User: The target is a response regulator receiver domain-containing protein from Novosphingobium, possibly just one domain of it: MHIDSHSSGLSALVVDDNGLIALDTREVLIELGFPEVHIAADGGEALARLAHRSYDWALVDGTLKGGDLECVVGRLDEKGIPLVFVCSQPDGSDIAVERDGRLFIARPYGKKNLAALILPSA
The starting design is a 73-residue minibinder: SKEREAIKEIKSQFSTLVRLFERKKGDEEALKEIAREFKKVIKKFPPKYKKVFKDLFKKHPEIAKYFEDWLNQ

Structure prediction before any mutation:
């Protein structure tokens, strides 16, 4: 498979207050071709990172506390960064679902599930 | 109901811990980092759930050794 091989490296942002899950997700994303993965434990960390750089993709926990979720999503949209939300249970039997123009994925997710969302046309 | 949800979450997070330990087997610094993150998970739950964690660690002595300071309290 030969995706974006001329690019030096893809980057991703994982916004999740569960540090254990974030570490697991980073390992999966590295295996999927993101050599640079940053973790933000909350909306403040996510906004701070987005103030200084952009990313090629983002995975955002939909259970972020307070109004931070809207702020993070707004900044991601502003920068044109594709994102997927993590939720506890999407509709139906599918582990991933599209709703209102947004992609959602349920825990637990694995490499196959993330690959399907990251590389829809490549 | 709330207790059942908490136990379900504990078991889910413990499964993630087991998976990470398997992925990083042989990488002691990575295993220590994973253990530090799981200690944060433990702190999110009231002390009454300590038995739930202890029962899970019994099944995985190779992981439990990274939590002996907490387990022995």
């Amino acid at each position: 498979m030969h995706i974006d091989s001329h690019s030096s490296g893809l980057s991703a942002l994982v916004v999740d207050d569960n540090g254990l899950i974030a570490l697991d997700t980073r390992e999966v994303l590295i295996e999927l071709g993101f050599p640079e993965v940053h973790i933000a434990a909350d909306g403040g960390e996510a906004l701070a990172r987005l103030a200084h750089r952009s990313y090629d993709w983002a995975l955002v926990d939909g259970t972020l506390k307070g109004g931070d979720l809207e702020c993070v999503v707004g900044r991601l949209d502003e920068k044109g960064i594709p994102l997927v939300f993590v939720c506890s249970q999407p509709d139906g039997s599918d582990i991933a679902v599209e709703r209102d123009g947004r992609l959602f994925i349920a825990r637990p997710y694995g490499k196959k599930n993330l690959a399907a969302l990251i590389l829809p046309s490549a | 109901s709330k207790e059942r949800e908490a136990i379900k979450e504990i078991k889910s997070q413990f499964s993630t811990l087991v998976r990470l330990f398997e992925r990083k087997k042989g990488d002691e610094e990575a295993l220590k980092e994973i253990a530090r993150e799981f200690k944060k998970v433990i702190k999110k739950f009231p002390p009454k759930y300590k038995k739930v964690f202890k029962d899970l660690f019994k099944k995985h002595p190779e992981i439990a050794k990274y939590f002996e300071d907490w387990l022995n309290q």
Where do they meet?

Model: Two binder helices lie against a target helix with a hydrophobic patch beside an acidic stretch. Binder T16, L20, E37 and F38 surround target L20, while binder R19, R23 and K24 pair with target D24 or E27. Both chains have an L20. All structures and outcomes here come from computation, and none is measured.

User: What does L to Y at position 17 of the binder do?

Model: It is expected to hurt. Binder L17, in helix 1, only grazes target L20, and with tyrosine the binder has no reliable placement. The ring may be too bulky here, though the contacts cannot confirm that. The starting design remains the incumbent, the best so far, on which each trial builds.

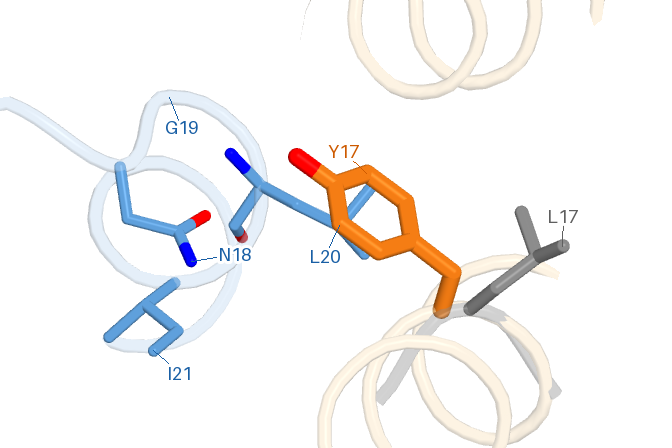
L to Y at position 17 is overlaid on the earlier pose, with the old side chain gray, the new one orange and target N18, G19, L20 and I21 blue. Each close-up shows one of several predicted models, with close polar atoms joined by dashes; the text goes by what most predictions agree on, which may be fewer bonds.

User: And E to D at position 37?

Model: The modelled interaction gets weaker. Binder E37, in helix 2, rests against target G19, L20 and L23, whereas the variant's docking is uncertain. Aspartate keeps the charge but is one methylene shorter, which suggests that reach matters.

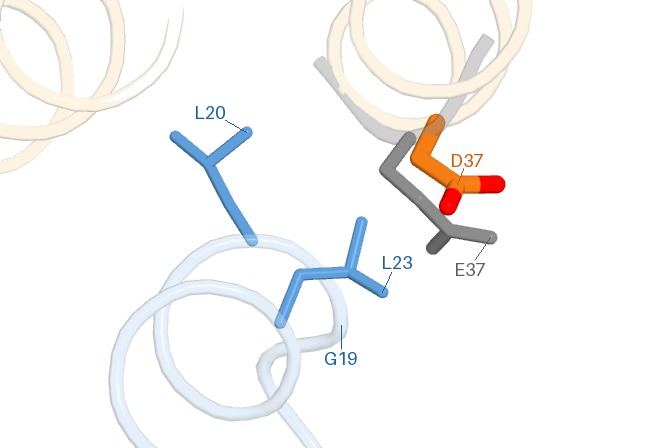
E to D at position 37 is overlaid on the earlier pose beside target G19, L20 and L23.

User: What about R to Y at position 19 with K to Y at position 24?

Model: The predicted effect is negative. These helix 1 residues form salt bridges with target D24 and E27, respectively. Neutral tyrosines cannot replace that charge pairing, which may be why no clear binding arrangement emerges.

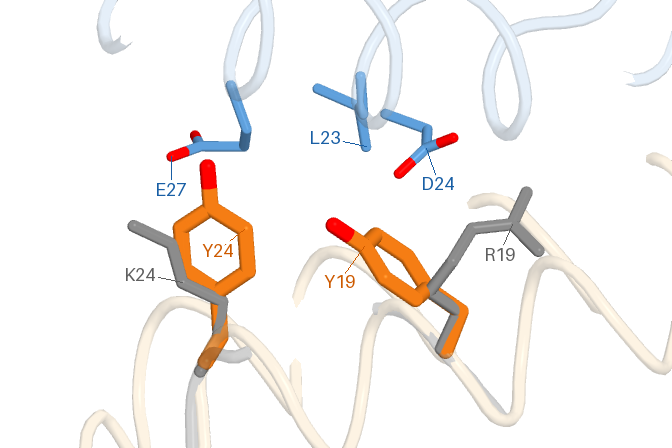
R to Y at position 19 and K to Y at position 24 are overlaid on the earlier pose near target L23, D24 and E27.

User: T to S at position 16, plus K to V at position 44?

Model: The pair is predicted to destabilize the complex. Binder T16 touches target L20 and D24, and K44, in helix 2, hydrogen-bonds to the backbone of target D17. Serine gives up a methyl group, and valine's side chain cannot donate that bond. The variant is not placed reliably, and either loss could be responsible.

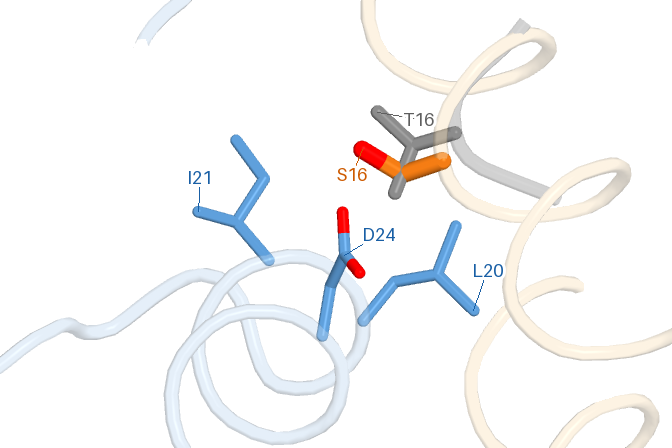
T to S at position 16 appears with target L20, I21 and D24.

User: How about L to E at position 17 with E to A at position 37?

Model: This is expected to hurt. Glutamate puts a charge near hydrophobic target L20, while alanine removes most of the side chain that covers target G19, L20 and L23. Both are plausible costs, but the pose is too uncertain to inspect.

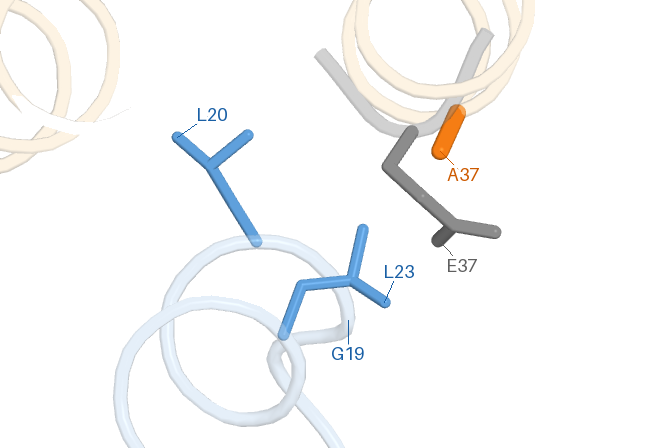
E to A at position 37 is overlaid on the earlier pose beside target G19, L20 and L23.

User: L to N at position 20 and R to H at position 23?

Model: Together they weaken the modelled interaction. Binder L20 sits against target L20 and D24, and binder R23 pairs with that same aspartate. Asparagine is polar, and histidine is shorter and mostly neutral, so packing and charge pairing may both suffer. No dependable pose results.

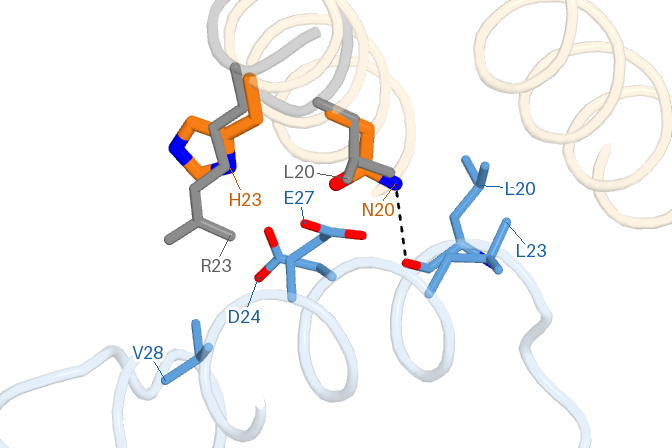
L to N at position 20 and R to H at position 23 appear with target L20, L23, D24, E27 and V28.

User: What happens with S to Y at position 12?

Model: The modelled interaction gets stronger. Binder S12, in helix 1, has no consistent partner, but tyrosine reaches target I21 and the loop residues R107 and P108. Binder T16 also picks up target I21. The broad ring probably covers surface that serine cannot reach. Y12 joins the incumbent.

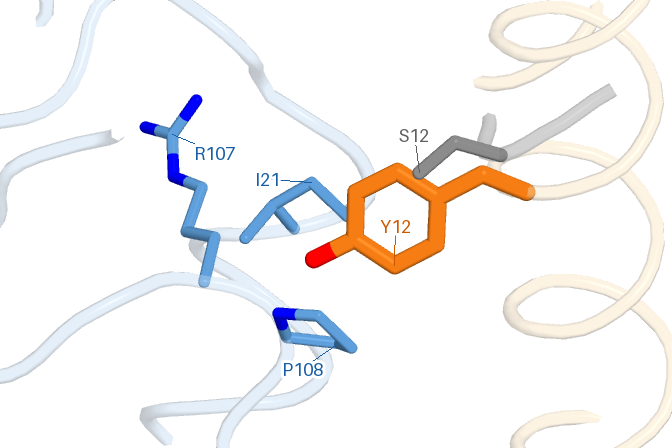
S to Y at position 12 appears with target I21, R107 and P108.

User: Q to L at position 13 with R to K at position 23?

Model: The predicted effect is positive. Binder L13 gives up glutamine's hydrogen bond to target N18, keeps target I21 and adds target L20. Binder R23 bridges to target D24 and E31 in the incumbent; lysine keeps the D24 bridge and leans on target E27. Extra hydrophobic contact may explain the gain, but neither edit is tested alone. Both carry forward.

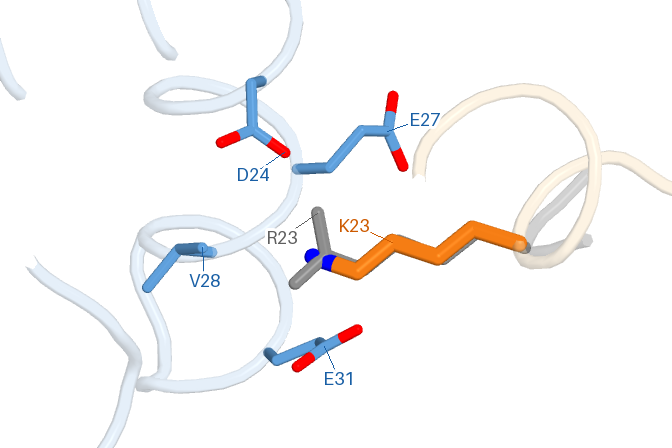
R to K at position 23 appears with target D24, E27, V28 and E31.

User: R to Y at position 19, this time with L to F at position 20?

Model: These are predicted to destabilize the complex greatly. Tyrosine forfeits the salt bridge to target D24, and phenylalanine may crowd the space binder L20 fills among target L20, L23 and D24. The variant has no convincing pose, so both explanations are inferences.

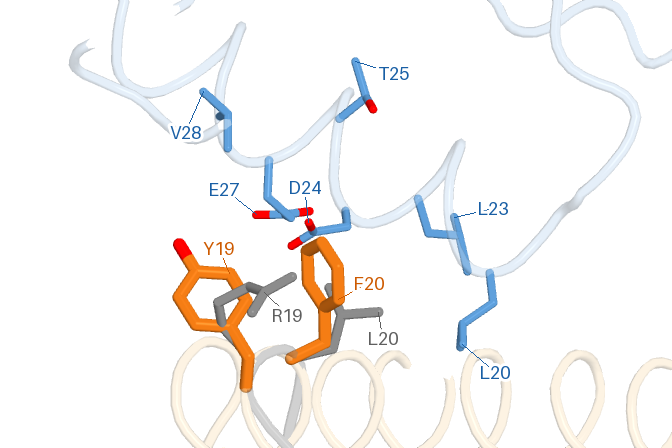
R to Y at position 19 and L to F at position 20 are overlaid on the earlier pose near target L20, L23, D24 and E27.

User: What does E to Y at position 37 do?

Model: The modelled interaction gets much weaker. Tyrosine keeps glutamate's contacts with target G19 and L23 and adds target L20. However, binder L13 loses target L20, and binder L20 and E33 both lose target L23. The ring seems to make room for itself at its neighbours' expense.

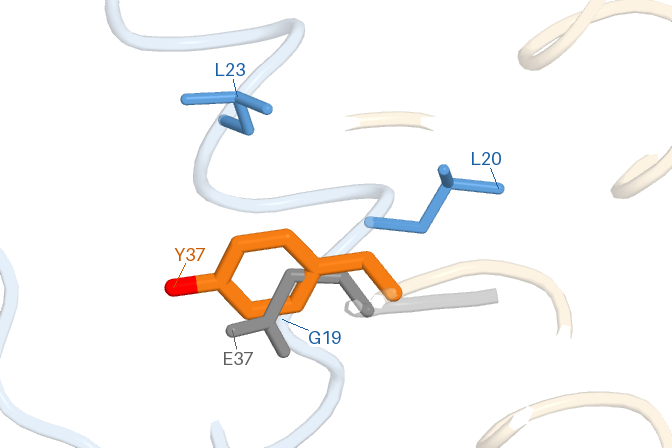
E to Y at position 37 appears with target G19, L20 and L23.

User: And E to R at position 37?

Model: It is expected to hurt. Arginine still touches target G19 and L23 and adds a hydrogen bond to the G19 backbone, but binder E33 loses both target L23 and its salt bridge to target R26. The new bond apparently does not repay those losses.

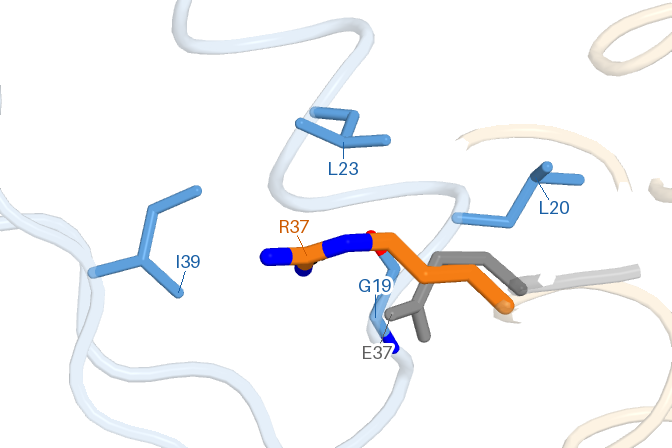
E to R at position 37 appears with target G19, L20, L23 and I39.

User: E to F at position 37 together with F to Y at position 38?

Model: The predicted effect is strongly negative. In the incumbent, E37 covers target G19 and L23, and F38 meets target L20; the variant cannot be placed with confidence. A ring at 37 may again disturb its neighbours, and the added hydroxyl at 38 may suit a hydrophobic contact poorly.

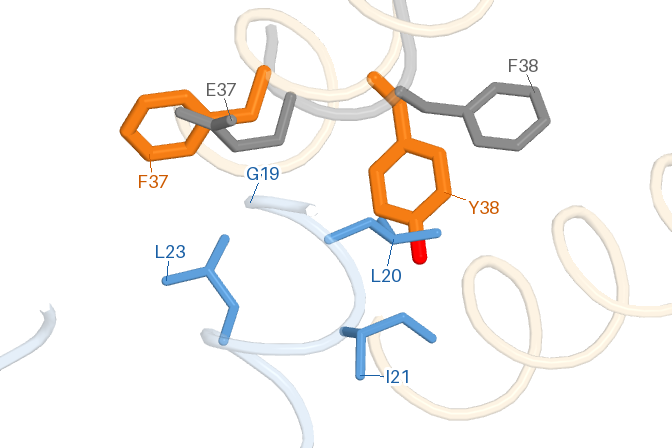
E to F at position 37 and F to Y at position 38 are overlaid on the earlier pose near target G19, L20, I21 and L23.

User: T to I at position 16 and H to Y at position 60?

Model: The pair is predicted to stabilize the complex. Isoleucine meets target L20 and D24 as threonine does, perhaps matching the leucine better with a nonpolar surface. Binder position 60, in a loop, makes no lasting target contact before or after. Their contributions cannot be separated, and both enter the incumbent.

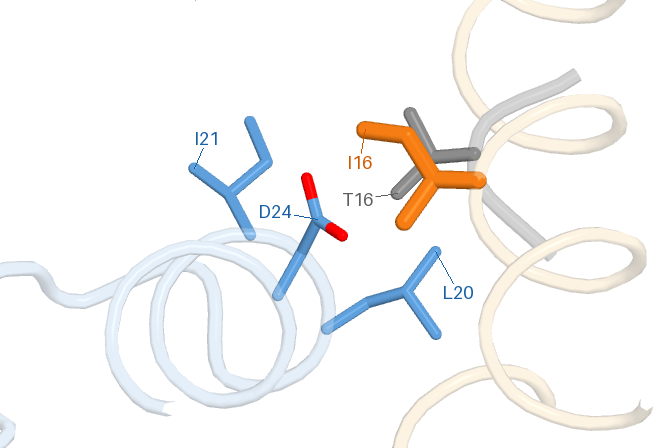
T to I at position 16 appears with target L20, I21 and D24.

User: What about E to Q at position 33?

Model: The modelled interaction is essentially unchanged. Glutamine keeps this helix 2 position against target L23 but drops the salt bridge to target R26, suggesting that the bridge adds little by itself. The incumbent retains E33.

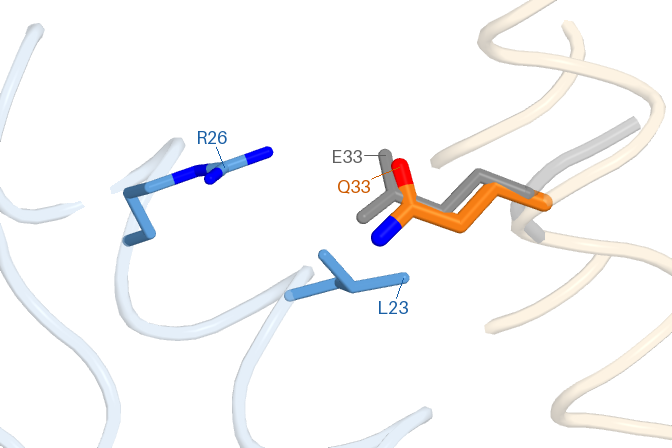
E to Q at position 33 appears with target L23 and R26.

User: I to F at position 16 with V to Y at position 41?

Model: This is expected to hurt badly. Binder F16 keeps target L20 and D24 and adds I21. In helix 2, V41 touches target L20, whereas tyrosine instead meets target N18 and hydrogen-bonds to the G19 backbone. The added contacts do not explain the drop; crowding or the lost valine contact might.

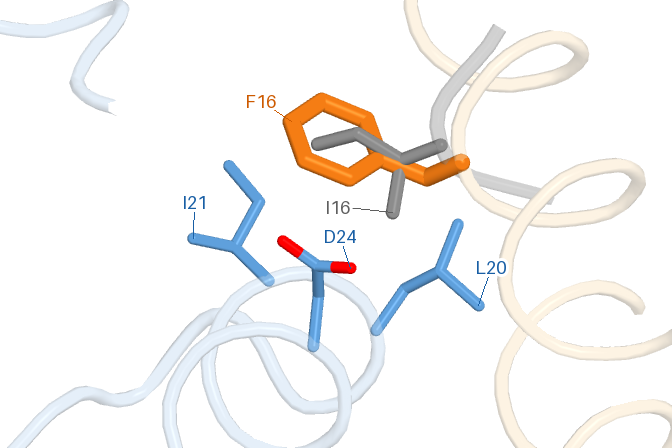
I to F at position 16 appears with target L20, I21 and D24.

User: L to H at position 13 and D to N at position 27?

Model: They are expected to help. Histidine keeps target L20 and restores the hydrogen bond to target N18. It lets go of target I21, which binder Y12 regains. Histidine may combine glutamine's polarity with leucine's packing. Binder loop position 27 has no regular target contact in either form, though removing a negative charge could matter against an acidic site. Neither edit is isolated, and both are kept.

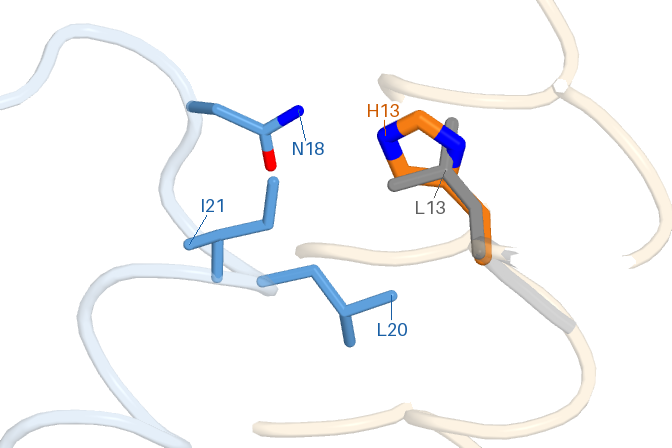
L to H at position 13 appears with target N18, L20 and I21.

User: I to D at position 16 with F to L at position 38?

Model: The modelled interaction becomes far weaker. Binder I16 and F38 both rest on target L20, and the variant finds no trustworthy pose. Aspartate would put a negative charge beside that leucine and target D24, while leucine at 38 may fill the ring's space incompletely.

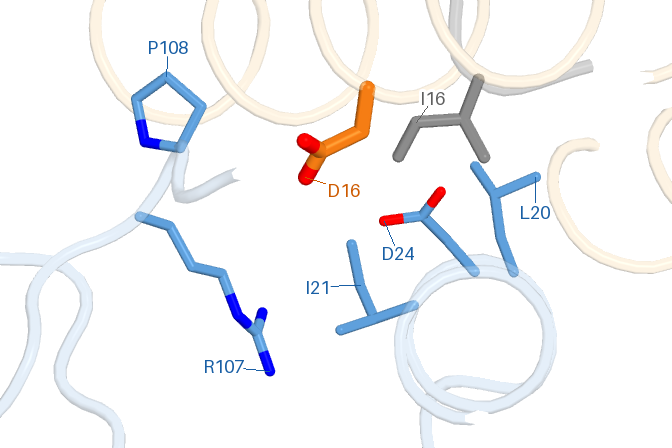
I to D at position 16 appears with target L20, I21, D24, R107 and P108.

User: Which design comes out best overall?

Model: It is the incumbent from trial 16: SKEREAIKEIKYHFSILVRLFEKKKGNEEALKEIAREFKKVIKKFPPKYKKVFKDLFKKYPEIAKYFEDWLNQ
It differs from the start by Y12, H13, I16, K23, N27 and Y60. Its modelled interaction is far stronger, and its interface is predicted with confidence.

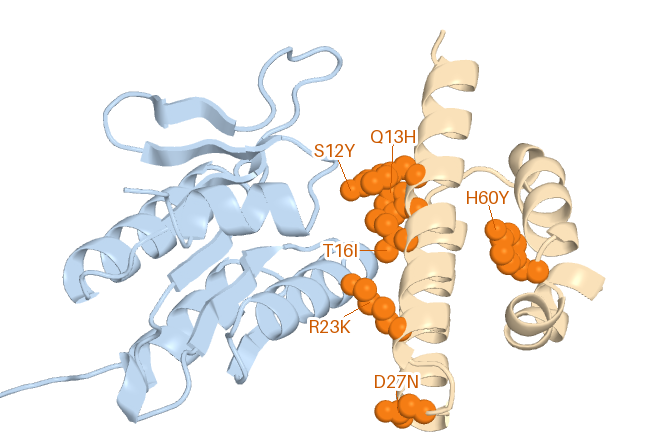
The whole final complex shows the target in pale blue and the binder in pale orange, with side chains that differ from the start as orange spheres.

User: So what does this target want from a binder?

Model: The predictions favor a close hydrophobic fit around target L20, supplied by binder I16, L20, F38 and V41. Beside it, they favor an aromatic ring at 12 lying on target I21 and P108, the only gain traced to a single edit. At 13, the favored design has a side chain that both packs against target L20 and hydrogen-bonds to target N18.

They also favor positive charges along the acidic stretch, where binder R19, K23 and K24 end up paired with target D24, E31 and E27, respectively. Glutamate at 37 fares better over target G19, L20 and L23 than any replacement tried, while 33 accepts glutamate or glutamine against target L23.

They disfavor shortening or enlarging residue 37. On the less direct evidence of paired edits, they also argue against rings at 16, 20 or 41, serine or aspartate at 16, asparagine at 20, and removing the positive charges. Position 17 is best left as leucine among the residues tried. A new contact is not expected to help if it costs the neighbouring residues their packing.